# Substitutions in a nanobody against a GIY-YIG domain-containing protein

The target was a GIY-YIG domain-containing protein from a Puniceicoccaceae bacterium.

Target sequence: MSSYSQSGTWSVYIIRCADSTLYTGISTNVTRRFEEHTSSSPRSAKYLRGRTPLELIYAKEIGTQSEATIEERRIKALTKAQKLNLVAELS

Starting nanobody, numbered sequentially along the chain: QVQLVESGGGLVQAGGSLRLSCAASGFTSRSYVEYWYRQAPGKEREWVAAIVVGINLKEYADSVKGRFTISRDNAKNTVYLQMNSLKPEDTAVYYCYVNEGRRYWGQGTQVTVSA

Backbone model:
Amino acid sequence: MSSYSQSGTWSVYIIRCADSTLYTGISTNVTRRFEEHTSSSPRSAKYLRGRTPLELIYAKEIGTQSEATIEERRIKALTKAQKLNLVAELS
Amino acid sequence: QVQLVESGGGLVQAGGSLRLSCAASGFTSRSYVEYWYRQAPGKEREWVAAIVVGINLKEYADSVKGRFTISRDNAKNTVYLQMNSLKPEDTAVYYCYVNEGRRYWGQGTQVTVSA
Repeated sequence: MSSYSQSGTWSVYIIRCADSTLYTGISTNVTRRFEEHTSSSPRSAKYLRGRTPLELIYAKEIGTQSEATIEERRIKALTKAQKLNLVAELS
Repeated sequence: QVQLVESGGGLVQAGGSLRLSCAASGFTSRSYVEYWYRQAPGKEREWVAAIVVGINLKEYADSVKGRFTISRDNAKNTVYLQMNSLKPEDTAVYYCYVNEGRRYWGQGTQVTVSA
């Protein structure tokens, strides 16, 4: 069965920048979003431009956009140390 | 410098399987994302699948979900694309791709699926 039904399961992700700062985002396709960031495309986040090379260090499938947005806000409110603990717990 | 070499392409009947390989060398590699793209004659190059080295995240284009599986052999620094239940519309040149601040493409490997 299951011949379809892939509506946008949202993931949260964390990127480590060359200056060691951390960037949090959400996407339905994390690797495509990461390519946009690394290529400095018009769709890339302005914060990430000029902070290459980028490293994707965390990704977790969440669910709906609303659920992922809530998780994104929670992660953004964490300190750098807390974010790195989150990365370590997942791996 | 990063170098990518694809292999494993060939001719197969619809319903068949092939496994493509992308052997990589020259990475500065803390982490990177390895992508597979394909390009059919007269069409734009399209993304097929990706794997994130280091955290083992895998993603697929809708058109190949459930039929293709991406994986990695860390000891050989090689990424594989297992293609099952192949269809004529999967016919294309398949490329592996990495962006490590600079874009690197392999030479491509031809996959032809006959009806």

No experimental measurements underlie the structures or binding outcomes described here; all are computed predictions.

## CDR3 and CDR2 at the target's helix and strands

The CDR3 substitution N99Y improved predicted affinity for the target. N99 had hydrogen-bonded to target E35 and S39 and lain against E35 and T38. The tyrosine gave up those bonds, packed against target F34, T38 and L54, and hydrogen-bonded to the L54 backbone, suggesting that a long aromatic side chain could bridge helix and loop. Binder R103 also gained hydrogen bonds to target T38, and binder I55 reached target L90. This variant became the running best.

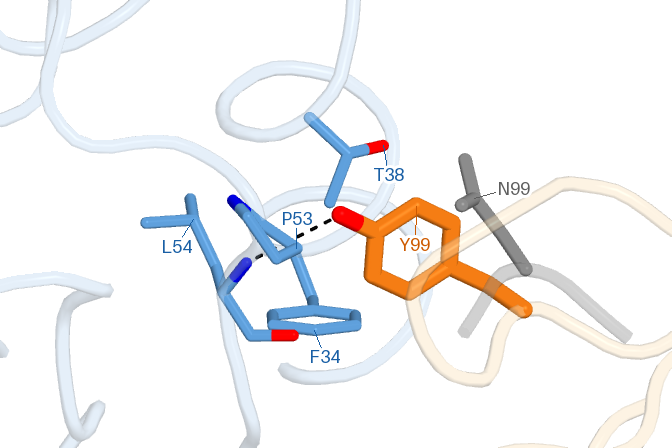
N99Y beside target F34, T38, P53 and L54, with the earlier binder laid onto the new pose (old side chain gray, new side chain orange, target residues blue). Throughout, dashed lines are the polar contacts of just the one model drawn; the discussion ignores those that don't recur across predictions.

With L57S in place in CDR2, predicted binding was weaker than for the running best. L57 had rested on target V30, whereas the serine variant could not be placed reliably on the target. A small polar side chain probably left this hydrophobic spot uncovered, and the substitution was dropped.

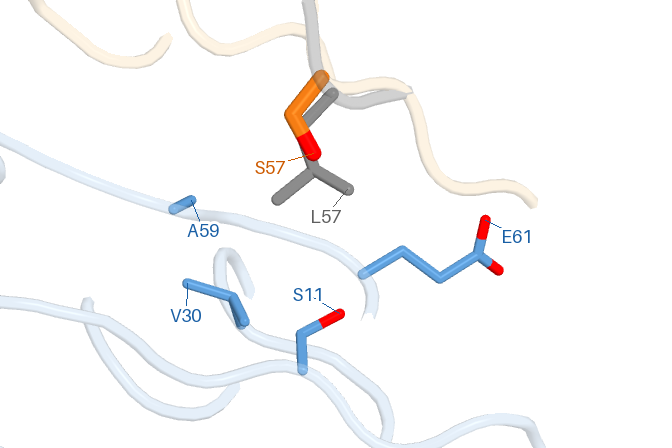
L57S with target S11, V30, A59 and E61.

The L57F variant was expected to bind more avidly than the running best. Phenylalanine kept the contact with target V30 and extended to strand residues A59 and K60, plausibly because its broad ring covered more nonpolar surface. The gain came although binder Y99 shifted toward target S39, losing F34 and the L54 hydrogen bond, and binder E59 no longer packed against target T31. L57F was carried forward alongside N99Y.

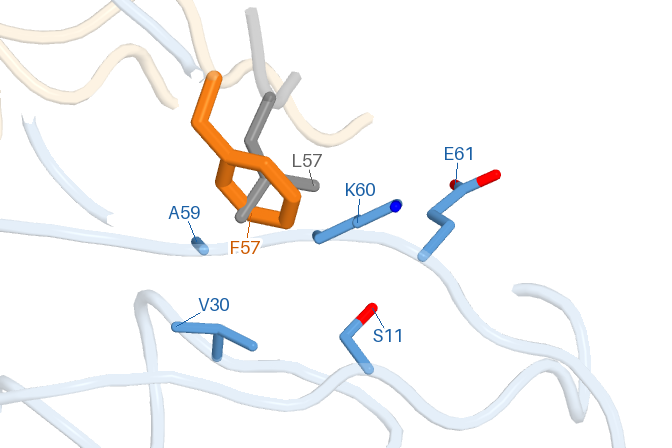
L57F with target S11, V30, A59, K60 and E61.

In CDR3, Y97H weakened predicted affinity. Y97 had both hydrogen-bonded to target E35 and lain against it, while histidine preserved only the bond. The packing of the larger ring therefore appeared to matter, and Y97 was retained.

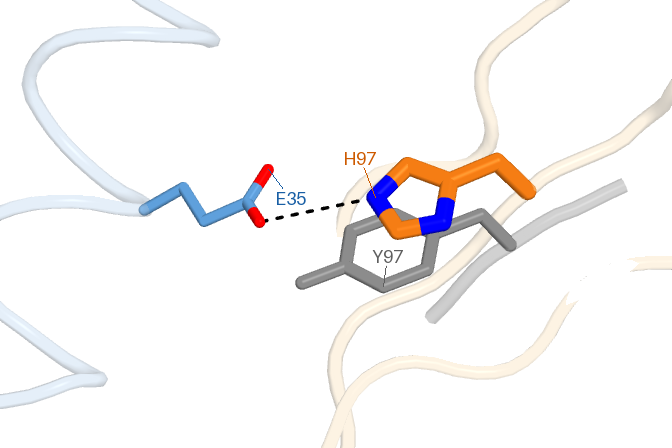
Y97H with target E35.

## CDR1, CDR2 and their neighbors across the binding face

With Y35T in CDR1 and I55Y in CDR2, modelled binding was far weaker than for the running best. Y35 had hydrogen-bonded to the backbone of target T31 and packed against T31 and E35, while I55 had lain on target I57 and Y58. No dependable complex emerged for the variant. Threonine may have been too short to reach the helix, or tyrosine too bulky for the strand, but the two effects could not be separated. Neither was kept.

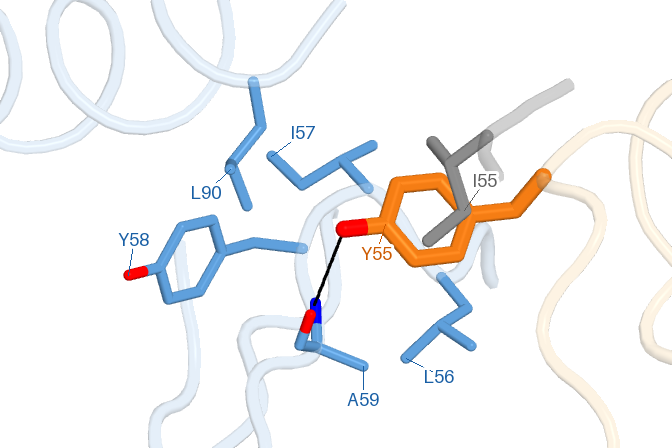
The I55Y substitution with target L56, I57, Y58, A59 and L90.

The variant combining F57L and Y99F was likely to bind much less avidly than the running best, and was discarded. Its placement was uncertain, leaving no support for the earlier contacts of F57 with target V30, A59 and K60 or of Y99 with target T38 and S39. Leucine at 57 had been tolerated in the N99Y variant, which differed from this one only by the hydroxyl of Y99. That hydroxyl thus seemed important, at least alongside L57.

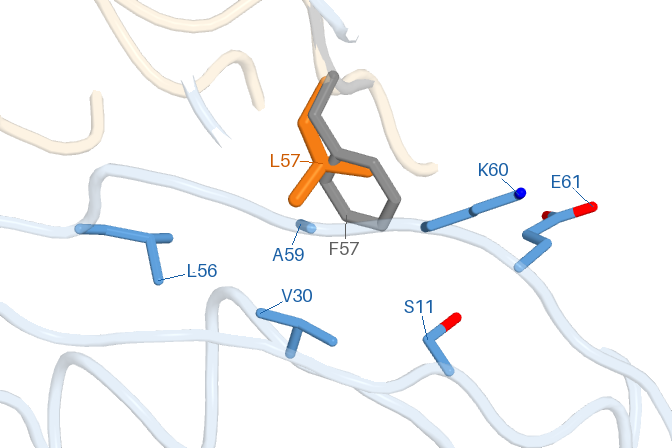
F57L with target S11, V30, L56, A59, K60 and E61, the variant laid onto the earlier design's pose.

Together, Y35F and F57P sharply reduced predicted affinity, and no trustworthy binding mode was found. The first removed the hydroxyl that presumably bonded to the backbone of target T31. The second replaced the ring covering target V30, A59 and K60 with proline, which also constrains the binder's backbone. Either could have contributed, and both were set aside.

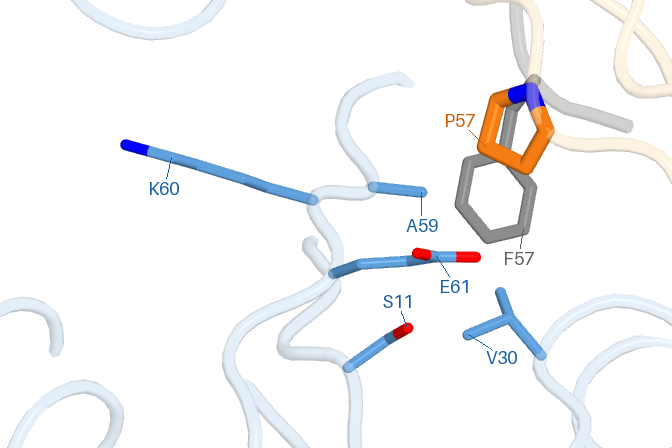
The F57P substitution with target S11, V30, A59, K60 and E61.

With S31F in CDR1 and A50N in CDR2, computed binding was much weaker than for the running best. S31 had touched target E55, and A50 had sat against target T31. Both positions received larger side chains, and the variant had no well-defined position on the target. Crowding at either site was possible, so this result alone did not identify the cause. The pair was not adopted.

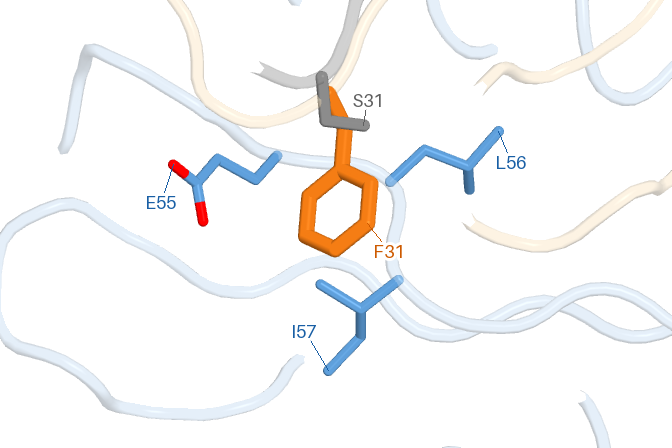
The S31F substitution with target E55, L56 and I57.

The F57N variant was predicted to bind far less avidly than the running best. No reliable complex was obtained once an amide replaced the ring lying on target V30, A59 and K60. As with serine, a short polar side chain seemed poorly matched to this patch, and F57 stayed.

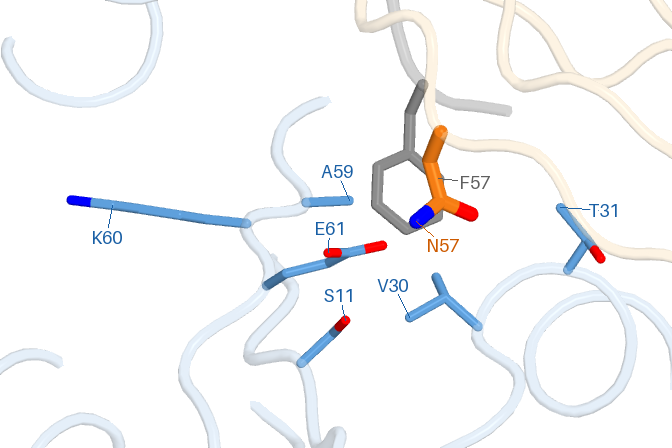
F57N with target S11, V30, T31, A59, K60 and E61.

Pairing S31F with I55T improved predicted affinity. Whereas S31 had touched target E55, F31 packed against target I57 and V87, hydrophobic residues from a strand and a helix. T55 only grazed target I57, Y58 and L90, where isoleucine had packed against the first two. Elsewhere, binder S29 gained a hydrogen bond to target E55, V33 reached target L56, and F57 reached target S11, while Y99 lost target S39.

The new aromatic contact was an attractive explanation, but neither substitution was tested alone. Its accommodation here did cast suspicion on A50N in the earlier pair. Both S31F and I55T entered the running best.

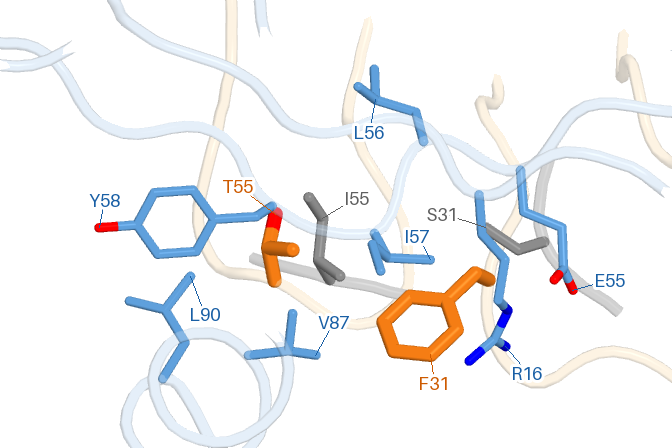
I55T and S31F with target R16, E55, L56, I57, Y58, V87 and L90.

## Side-chain shape along the target's strands

With F57I in place, predicted binding was far weaker than for the running best. Isoleucine still touched target A59 and K60 and added E61, but lost S11 and V30. Binder V33, W47 and E59 also lost packing against target L56, N29 and V30, respectively. New contacts of binder R30, F31 and T55 with target V87, L90 and A59 evidently did not compensate. Hydrophobicity alone seemed insufficient: both leucine and phenylalanine had reached target V30, whereas the β-branched isoleucine did not. F57 was kept.

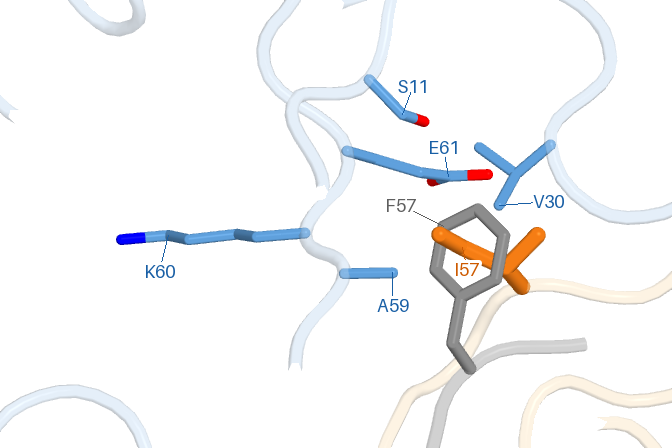
F57I with target S11, V30, A59, K60 and E61.

The V52I variant, altered in CDR2, was likely to bind about as well as the running best. Isoleucine maintained the contact of valine with target L56 and added one with target T31. There was apparently room for the extra carbon but little benefit from it, so V52 remained.

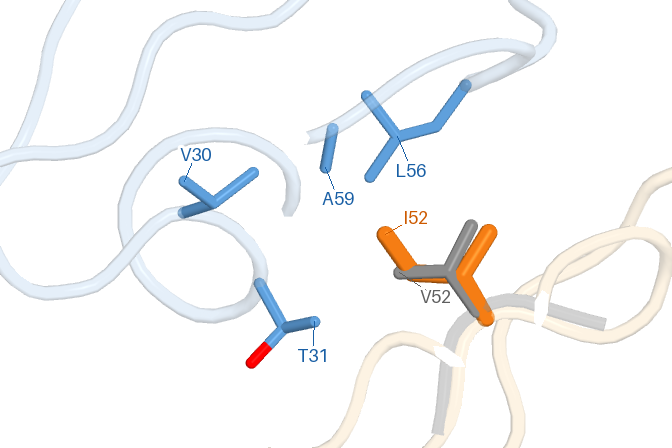
V52I with target V30, T31, L56 and A59.

In CDR1, F31L lowered predicted affinity. Leucine retained target I57 but no longer reached V87, and binder V52 lost its contact with target L56. This supported a contribution from F31 itself, whose larger ring could span strand and helix. The substitution was not carried forward.

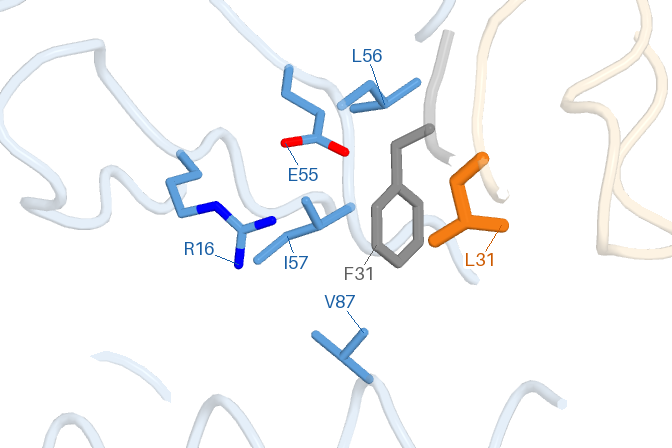
F31L with target R16, E55, L56, I57 and V87.

## Contacts around the target's V30–T38 helix

With Y35R in place, modelled binding was weaker than for the running best. Arginine still packed against target T31 and hydrogen-bonded to it, but the bond to its backbone was gone, as was the contact between framework residue W47 and target N29. No salt bridge formed with nearby target E35. The rigid tyrosine probably positioned its donor better, and it was retained.

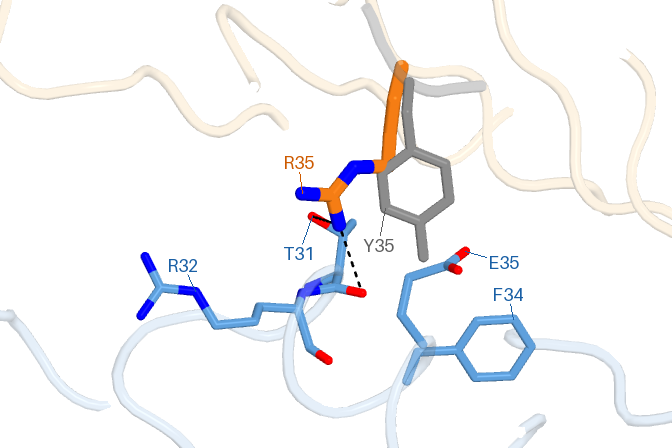
Y35R with target T31, R32, F34 and E35.

The variant carrying V52I and K58T, both in CDR2, was expected to bind about as avidly as the running best. I52 again touched target T31 as well as L56, while neither lysine nor threonine at 58 made a persistent target contact. Since V52I alone had been neutral, K58T appeared to matter little. Neither was adopted.

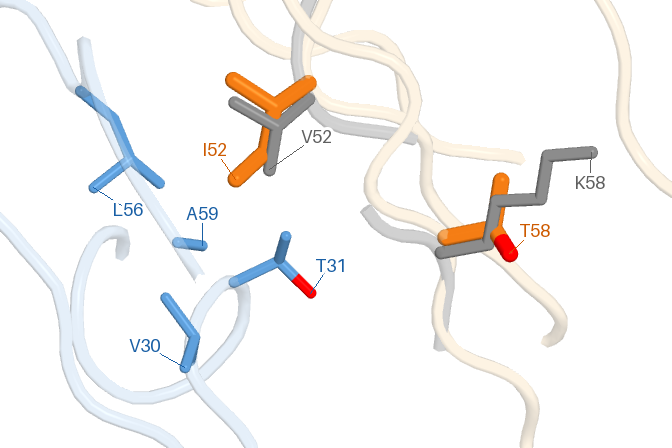
V52I, from the variant that also carried K58T, with target V30, T31, L56 and A59.

In CDR3, Y99R weakened predicted affinity. In the running best, Y99 packed against target F34 and T38 and was again hydrogen-bonded to the L54 backbone. Arginine instead formed a salt bridge with target E35 and lay against T38 and S39, while binder R103 lost its hydrogen bonds and packing with target T38. The charge pair apparently could not make up for these losses, and Y99 stayed.

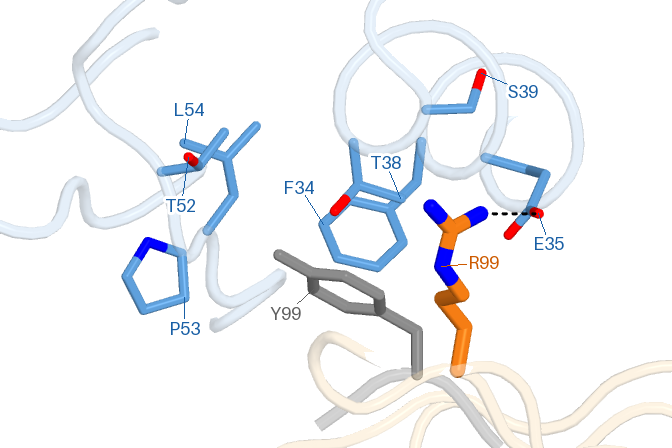
Y99R with target F34, E35, T38, S39, T52, P53 and L54.

With R30I and Y35F together in CDR1, computed binding was weaker than for the running best. R30 had only brushed target S91, and isoleucine made no lasting contact. F35 packed against target T31 and E35 but lacked the hydroxyl needed to bond to the T31 backbone. Loss of that bond was the likelier cause, consistent with Y35R, although an effect of R30I could not be excluded. Both were dropped.

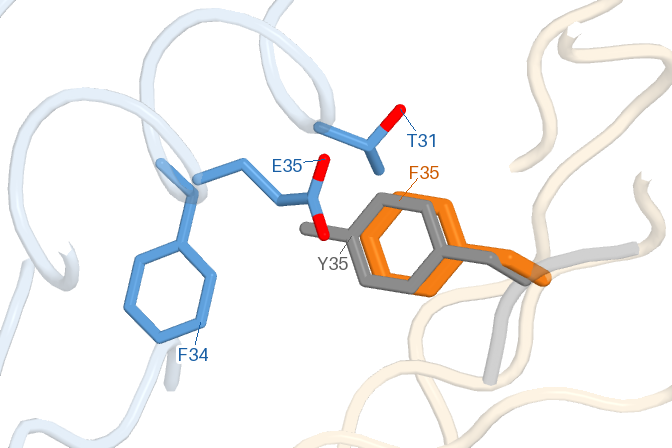
The Y35F substitution with target T31, F34 and E35.

The Y99S variant was predicted to bind less avidly than the running best and was not kept. Serine made only marginal contact with target E35 and T38, giving up the packing against F34 and the bond to the L54 backbone. Binder R103 again lost its hold on target T38. A hydroxyl seemed of little use without the ring that extended its reach, and tyrosine may also have helped position R103.

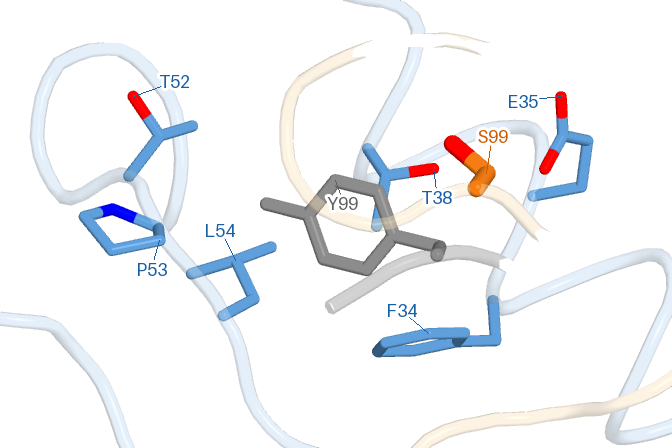
Y99S with target F34, E35, T38, T52, P53 and L54.

## The resulting interface

The best design overall carried S31F, I55T, L57F and N99Y. It was predicted to bind far more strongly than the starting nanobody, and its interface was modelled with confidence.

Final sequence: QVQLVESGGGLVQAGGSLRLSCAASGFTSRFYVEYWYRQAPGKEREWVAAIVVGTNFKEYADSVKGRFTISRDNAKNTVYLQMNSLKPEDTAVYYCYVYEGRRYWGQGTQVTVSA

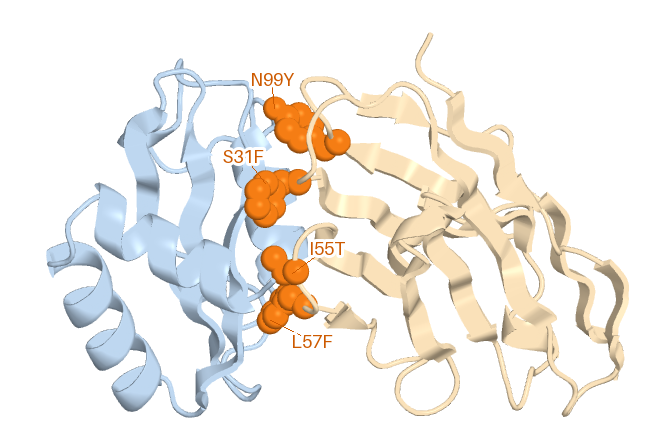
The whole final complex, with the target pale blue, the binder pale orange and the side chains that differ from the start shown as orange spheres.

The predictions favored aromatic side chains that bridged neighboring structural elements of the target. Binder F57 covered target S11, V30, A59 and K60, and F31 spanned target I57 and V87. Y99 combined packing against target F34 and T38 with a hydrogen bond to the L54 backbone.

Along the target helix, the predictions favored keeping tyrosine at binder 35, bonded to the T31 backbone, and at 97, both bonded to and packed against E35. Binder E59 supplied hydrogen bonds to target V30 and T31, and R103 engaged target E35 and T38, although neither position was varied. Binder V33, W47, A50 and V52 provided packing around target N29, T31, F34 and L56, and S29 bonded to target E55. Position 52 accepted valine or isoleucine, 58 accepted lysine or threonine, and light contact from T55 sufficed alongside F31.

The predictions disfavored small polar or β-branched residues at binder 57, leucine in place of F31, and histidine at 97. They also disfavored exchanging Y35 or Y99 for arginine, despite the nearby acidic target E35, or shortening Y99 to serine. With less certainty, because the evidence came from paired substitutions, they argued against removing the hydroxyl at 35 or 99 and against enlarging A50.